Client: How does a binder grip a helical surface where greasy leucines and a tyrosine lie among charged arginines and glutamates? The target is a DUF2267 domain-containing protein from Streptomyces: MGEQMTPGKATQRVPRPSYGQLLEKIRYDGVYPTRRRAEEALLAVLPVLAPQLTDQGRALLADRLPDEVSALLTAEASSPSRLLTNRDFVEHVAARTGTDYAVANWDTEAVLSNLASLAGPALLPRLLAQLPAGYAALFGHAPHARAA

The starting nanobody, numbered sequentially along its chain, is: EVQLLESGGGLVQAGDSLRLSCAASGRTSSNEIFGWFRQAPGKEREFVAAILWRTGKPYYADSVKGRFTISRDNAKNTVYLQMNSLKPEDTAIYYCAAERKLSILGLSEPEEYDYWGQGTQVTVSS

The two are predicted to dock like this:
Amino acid sequence: MGEQMTPGKATQRVPRPSYGQLLEKIRYDGVYPTRRRAEEALLAVLPVLAPQLTDQGRALLADRLPDEVSALLTAEASSPSRLLTNRDFVEHVAARTGTDYAVANWDTEAVLSNLASLAGPALLPRLLAQLPAGYAALFGHAPHARAA
Amino acid sequence: EVQLLESGGGLVQAGDSLRLSCAASGRTSSNEIFGWFRQAPGKEREFVAAILWRTGKPYYADSVKGRFTISRDNAKNTVYLQMNSLKPEDTAIYYCAAERKLSILGLSEPEEYDYWGQGTQVTVSS
Repeated sequence: MGEQMTPGKATQRVPRPSYGQLLEKIRYDGVYPTRRRAEEALLAVLPVLAPQLTDQGRALLADRLPDEVSALLTAEASSPSRLLTNRDFVEHVAARTGTDYAVANWDTEAVLSNLASLAGPALLPRLLAQLPAGYAALFGHAPHARAA
Repeated sequence: EVQLLESGGGLVQAGDSLRLSCAASGRTSSNEIFGWFRQAPGKEREFVAAILWRTGKPYYADSVKGRFTISRDNAKNTVYLQMNSLKPEDTAIYYCAAERKLSILGLSEPEEYDYWGQGTQVTVSS
């Protein structure tokens, strides 16, 4: 191990993004025209996700997110309902936004793939283990990558 | 439904301080952005400050940054606006507002807020 690419942070990873940086990444990955549209997707998806996670899963994920997103994720946690299938998840997003399933699925993938990236290889499998089968596809990649 | 009641307005001299209060009732969660807006005669309602209730993180219009401080008291369900170094240009009706969408990019837009108080008058004389 000669020259490390980040000597004081040899294993390092990018710090938590700012809220603006996260929105820009979601905007790019979701091919949205504005950060405001990316924010709308985030605000539609996170409240549906929060009740599906355990208290520990939410806390661990929140620790890797900008403060504004952490607040949103933890604010919806007090009364978990029954677990949703991946299809029901997307239908709940569609209902919140008044959009059809395809649009909601696109928004869900744009947001969840970015959360997967921030969770990283150590945490993401732990989150997926507490969710019904099928959620791996929603976290797996950005929606435009699938269309290709 | 969230109900908002402002207090603390009045007539003061330039350079003085005032503290506005916004008592919130009917809240069922801590999922709000609270905002202060103001409206001078003949002008549109303008953003002053906002606070994300859960974290206490504040946001300010450039015109008041450094002079005004927004804060909240969890126990009293109250948001405060401490206004220091007041100027005649700060004269307006000050409104408290709340929204539950938690839109950070929209926090300065009056149309994003669903709940409004009746307003309290602040008059700053020279």

Consultant: It must cover the nonpolar patches while leaving the charges partners or water. Every structure and verdict here is computed, with no affinity measured.

Initially, the binder's CDR3 sets L102 against target L72, I104 against Y19 and E68, and L105 against L23, R35, R36 and E39. Target E39 hydrogen-bonds to S103 and the backbones of I104 and L105. Binder N31 meets A75, R54 meets A71 and T74, and K57 and E112 form salt bridges with E68 and R36, respectively.

Client: What does L105F do in the first round?

Consultant: Predicted affinity falls sharply. Leucine fits among target L23, R35, R36 and E39, whereas phenylalanine yields no reliable pose. Its ring may be too bulky.

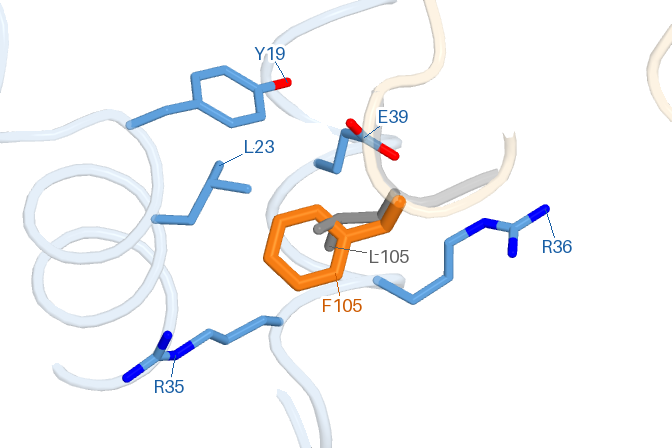
L105F beside target Y19, L23, R35, R36 and E39, with the old side chain gray, the new orange and the target blue. Each close-up shows one of several predicted models, with close polar atoms joined by dashes; the text goes by what most predictions agree on, which may be fewer bonds.

Client: And G106D, next door?

Consultant: It is expected to hurt badly. Glycine grazes target R36 and E39, and with aspartate the pose becomes uncertain. Repulsion from E39 might outweigh attraction to R36.

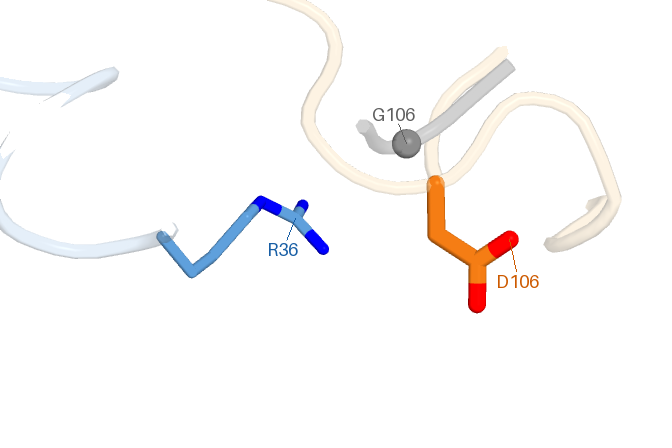
G106D overlaid on the parent's pose, near target R36.

Client: What about Y59R in CDR2?

Consultant: It is predicted to be neutral, so the parent sequence stays. Tyrosine only brushes target E68, and arginine finds no lasting partner despite its complementary charge. Binder N31 loses its hydrogen bond to A75.

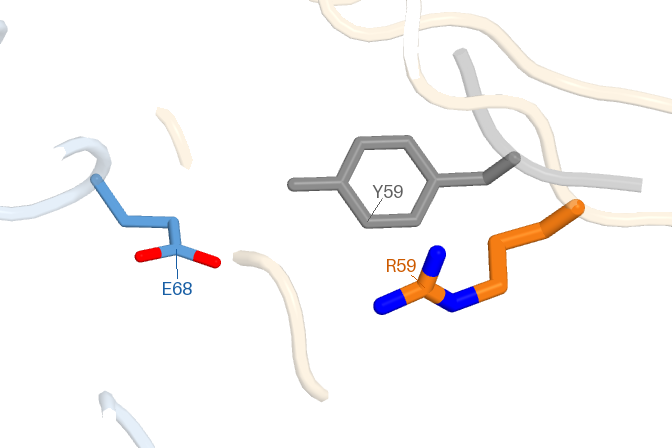
Y59R near target E68.

Client: T55M with S103I?

Consultant: The pair is predicted to be damaging, with no dependable pose. Binder T55 scarcely reaches target A71, while S103 hydrogen-bonds to E39. Isoleucine cannot replace that hydroxyl, a plausible but unisolated cause.

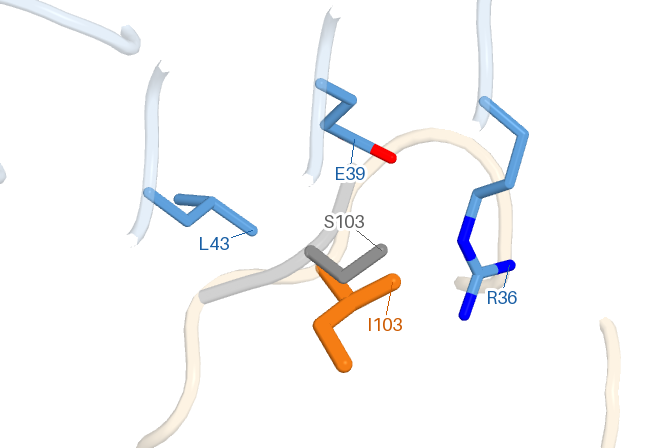
S103I beside target R36, E39 and L43.

Client: N31I, R54K, L105D and G106L together?

Consultant: This is a far poorer predicted binder, and its placement is unresolved. Aspartate at 105 would put a negative charge beside target L23 and E39. The hydrogen bonds from N31 to A75 and R54 to T74 are also at stake, so blame is uncertain.

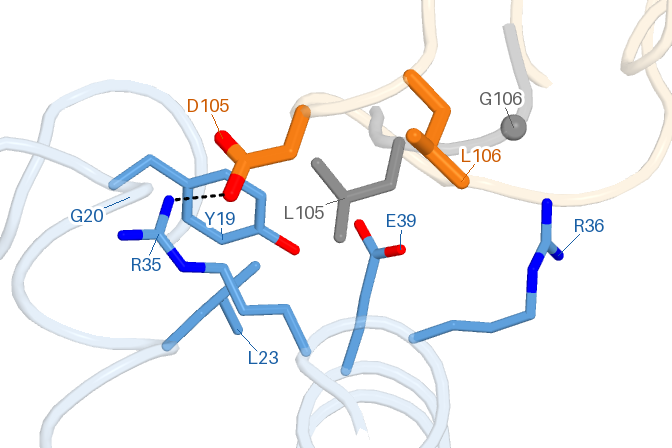
L105D and G106L near target Y19, L23, R35, R36 and E39.

Client: E99S in CDR3?

Consultant: Predicted affinity rises greatly, making this the parent sequence. Neither residue holds a steady target contact, so the effect seems indirect, perhaps through loop shape. Binder T55 gains packing on target L72, L102 on L43 and L105 on Y19, while N31 leaves A75 and R54 leaves A71.

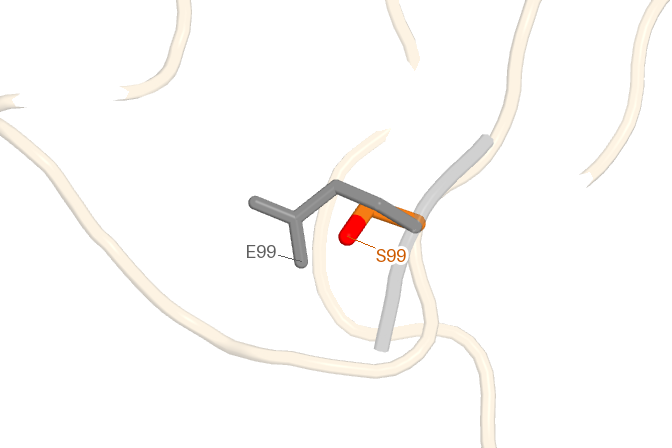
E99S, with the old binder overlaid on the new pose and no target residue close enough to draw.

Client: L102S with I104A?

Consultant: They are predicted to be strongly deleterious, and no convincing pose emerges. Binder L102 covers target L43 and L72, and I104 covers Y19 and E68. Shrinking both probably strips away much of the hydrophobic contact.

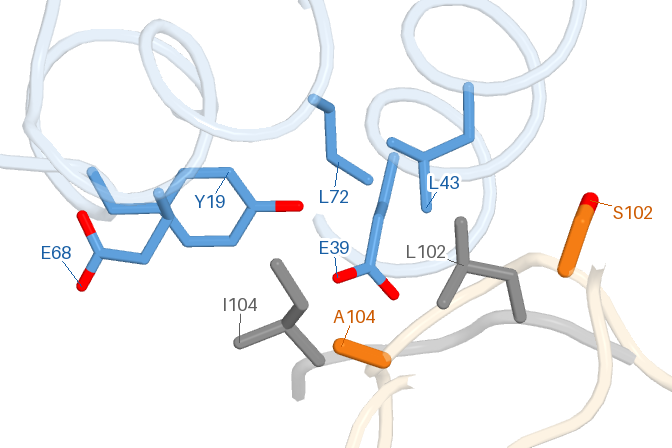
L102S and I104A overlaid on the parent's pose, near target Y19, E39, L43, E68 and L72.

Client: Y59R with L102V?

Consultant: Predicted affinity drops steeply, with no trustworthy pose. Y59R alone looks neutral in the earlier parent, so suspicion falls on valine, which may be too short to span target L43 and L72.

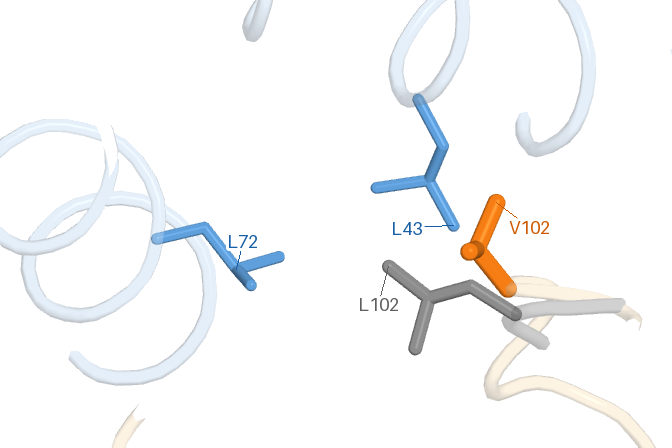
L102V overlaid on the parent's pose, near target L43 and L72.

Client: How does L105F fare in this parent?

Consultant: Again it is expected to hurt severely. Leucine now also touches target Y19, and phenylalanine still gives no credible pose, suggesting a snug pocket.

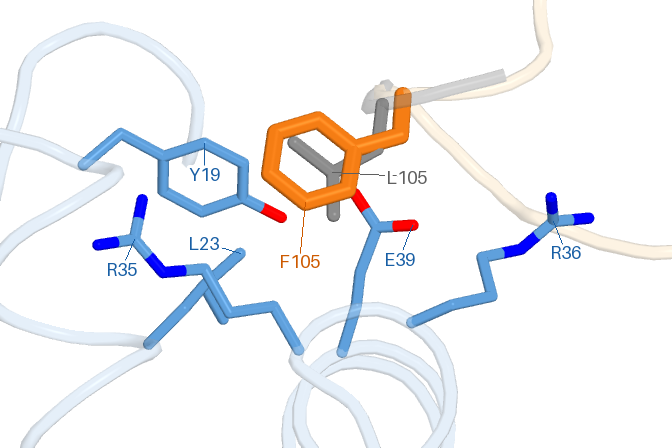
L105F among target Y19, L23, R35, R36 and E39.

Client: R54L and K57R in CDR2?

Consultant: They are predicted to be advantageous, and both are carried forward. In the parent, R54 pairs with target E76 but lies near the target's like-charged R96. Leucine packs on A75 instead, perhaps giving up a salt bridge to escape repulsion. K57 skims D67, and arginine skims D67, E68 and A71. Neither mutation can take sole credit.

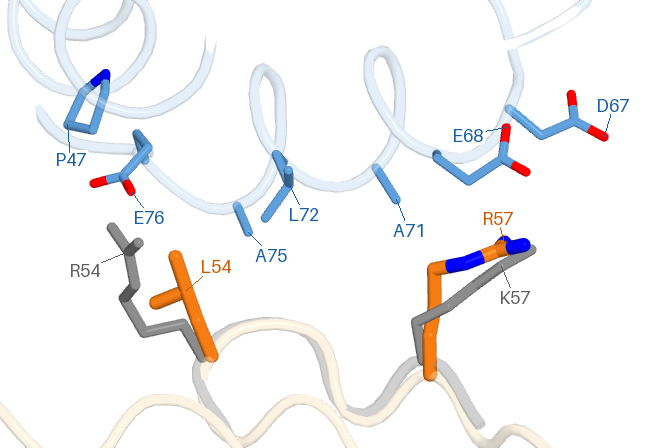
R54L and K57R near target D67, E68, A71, A75 and E76.

Client: T55V with S99E?

Consultant: That makes a poorer predicted binder. Position 55 shifts from target A71 and L72 to D67. Despite new contacts, including an R57 salt bridge to D67, L102 loses L43 and L105 loses Y19. Both lost contacts arrived with E99S, which suggests the reversal contributes.

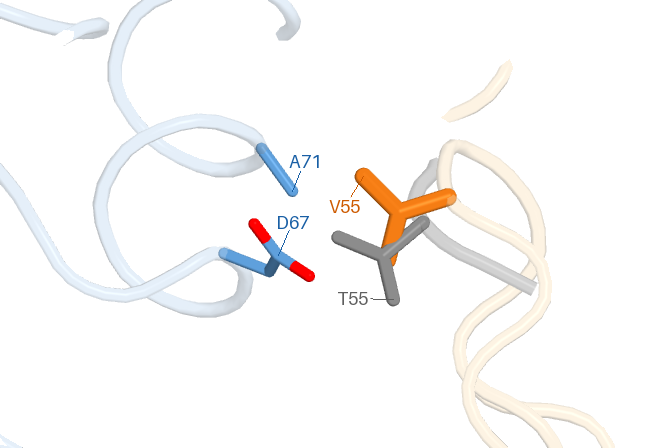
T55V near target D67 and A71, with the old binder overlaid on the new pose.

Client: G106W in the next round?

Consultant: It is predicted to be highly damaging. Tryptophan packs on target R36, which glycine merely grazes, but binder L105 loses that contact. The large ring may displace its neighbor.

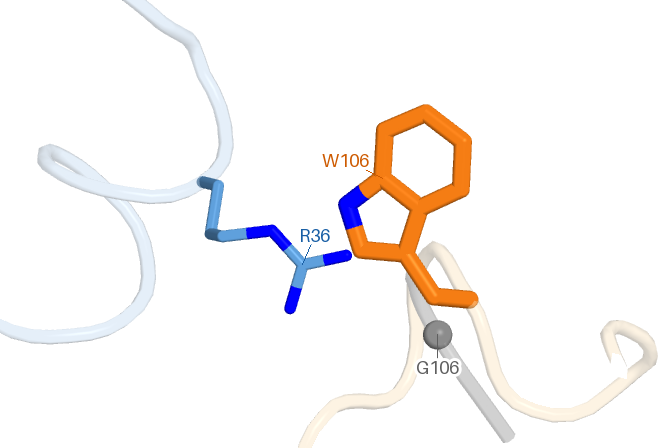
G106W beside target R36.

Client: E32Y, R57Y, I104L and G106L?

Consultant: Predicted affinity falls a long way. Binder Y32 makes no steady contact, Y57 rests on target D67 and A71, and L104 keeps isoleucine's contacts. L106 packs on R36 while L105 lets go of it. Binder L54 also loses A75, and K101 its salt bridge to E40. No single culprit stands out.

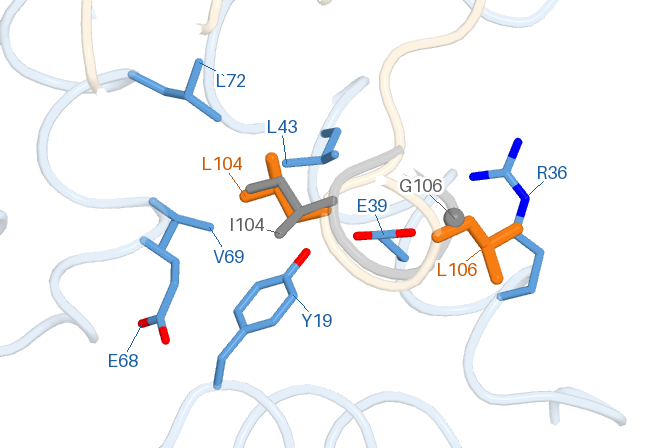
I104L and G106L near target Y19, R36, E39 and E68.

Client: Y59Q, K101G, S103F and I104Q?

Consultant: The set is predicted to be very deleterious, leaving the pose undetermined. It removes the charge that pairs with target E40, the hydroxyl that bonds to E39 and the nonpolar side chain against Y19. Any of these could matter.

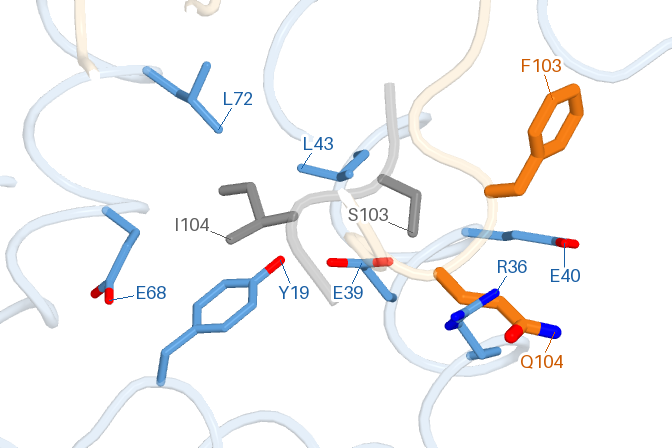
S103F and I104Q overlaid on the parent's pose, near target Y19, E39, E40 and E68.

Client: L102Y with E109F?

Consultant: They are expected to hurt. Tyrosine keeps target L43 and L72 and adds E68, including a hydrogen bond to its backbone. Position 109 only brushes R36 either way. Despite other gains, binder T55 loses A71 and L72, and K101 loses E40, so added contacts may come at a price.

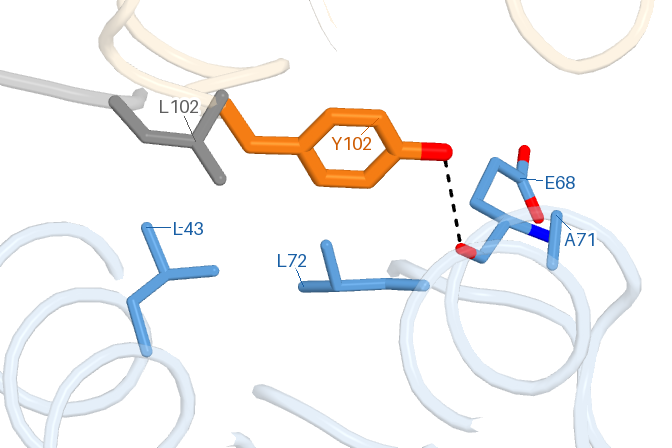
L102Y beside target L43, E68, A71 and L72.

Client: N31L, L52I, L105I and G106L?

Consultant: The combination is predicted to be beneficial and becomes the parent sequence. Binder L31 and I52 have no steady target contact. I105 keeps all of leucine's contacts, and L106 packs on target R36, now without displacing its neighbor. R57 settles against E68 and the L102 backbone bonds to R36, although the K101 and E112 salt bridges disappear. G106L also appears in poorer variants, so its value may depend on its company.

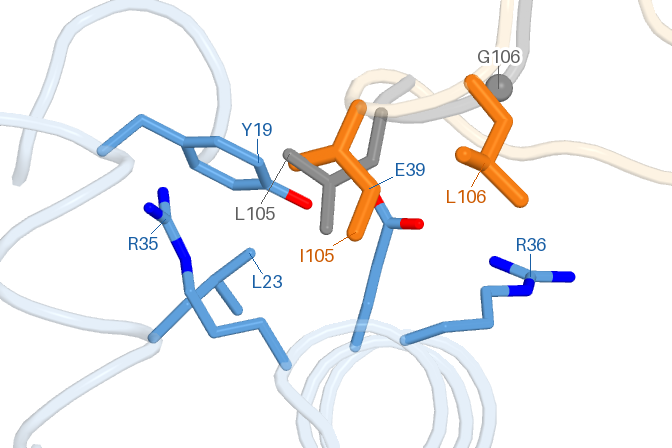
L105I and G106L beside target Y19, L23, R35, R36 and E39.

Client: Which design comes out on top?

Consultant: That last one, a far better predicted binder than the start, with a confidently modelled interface. It carries N31L, L52I, R54L, K57R, E99S, L105I and G106L: EVQLLESGGGLVQAGDSLRLSCAASGRTSSLEIFGWFRQAPGKEREFVAAIIWLTGRPYYADSVKGRFTISRDNAKNTVYLQMNSLKPEDTAIYYCAASRKLSIILLSEPEEYDYWGQGTQVTVSS

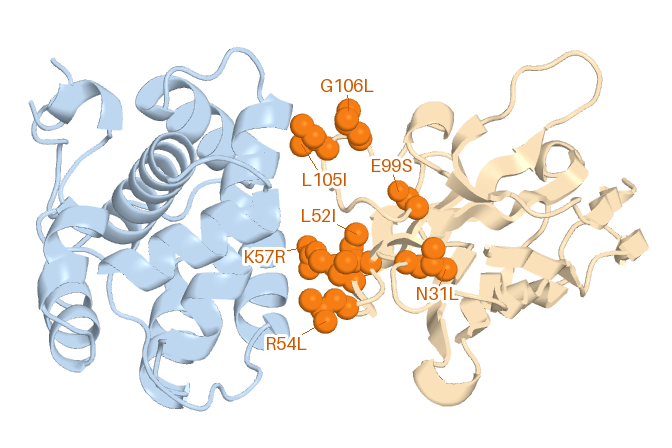
The final complex, with the target pale blue, the binder pale orange and the mutated side chains as orange spheres.

Client: So what does this target want?

Consultant: The predictions favor an aliphatic CDR3 core with precise hydrogen bonds. Binder L102 spans target L43 and L72, I104 covers Y19, and leucine or isoleucine at 105 fits against Y19, L23 and R35. The S103 hydroxyl and the backbones of 104 and 105 satisfy target E39. Away from the contacts, serine at 99 is preferred to glutamate.

In CDR2, they favor L54 on target A75 and E76, T55 on A71 and L72, and R57 on D67 and E68, though these are supported only in combination. They argue against phenylalanine at 105, aspartate or tryptophan at 106 and, less directly, against shortening 102 or 104 or removing the hydroxyl at 103.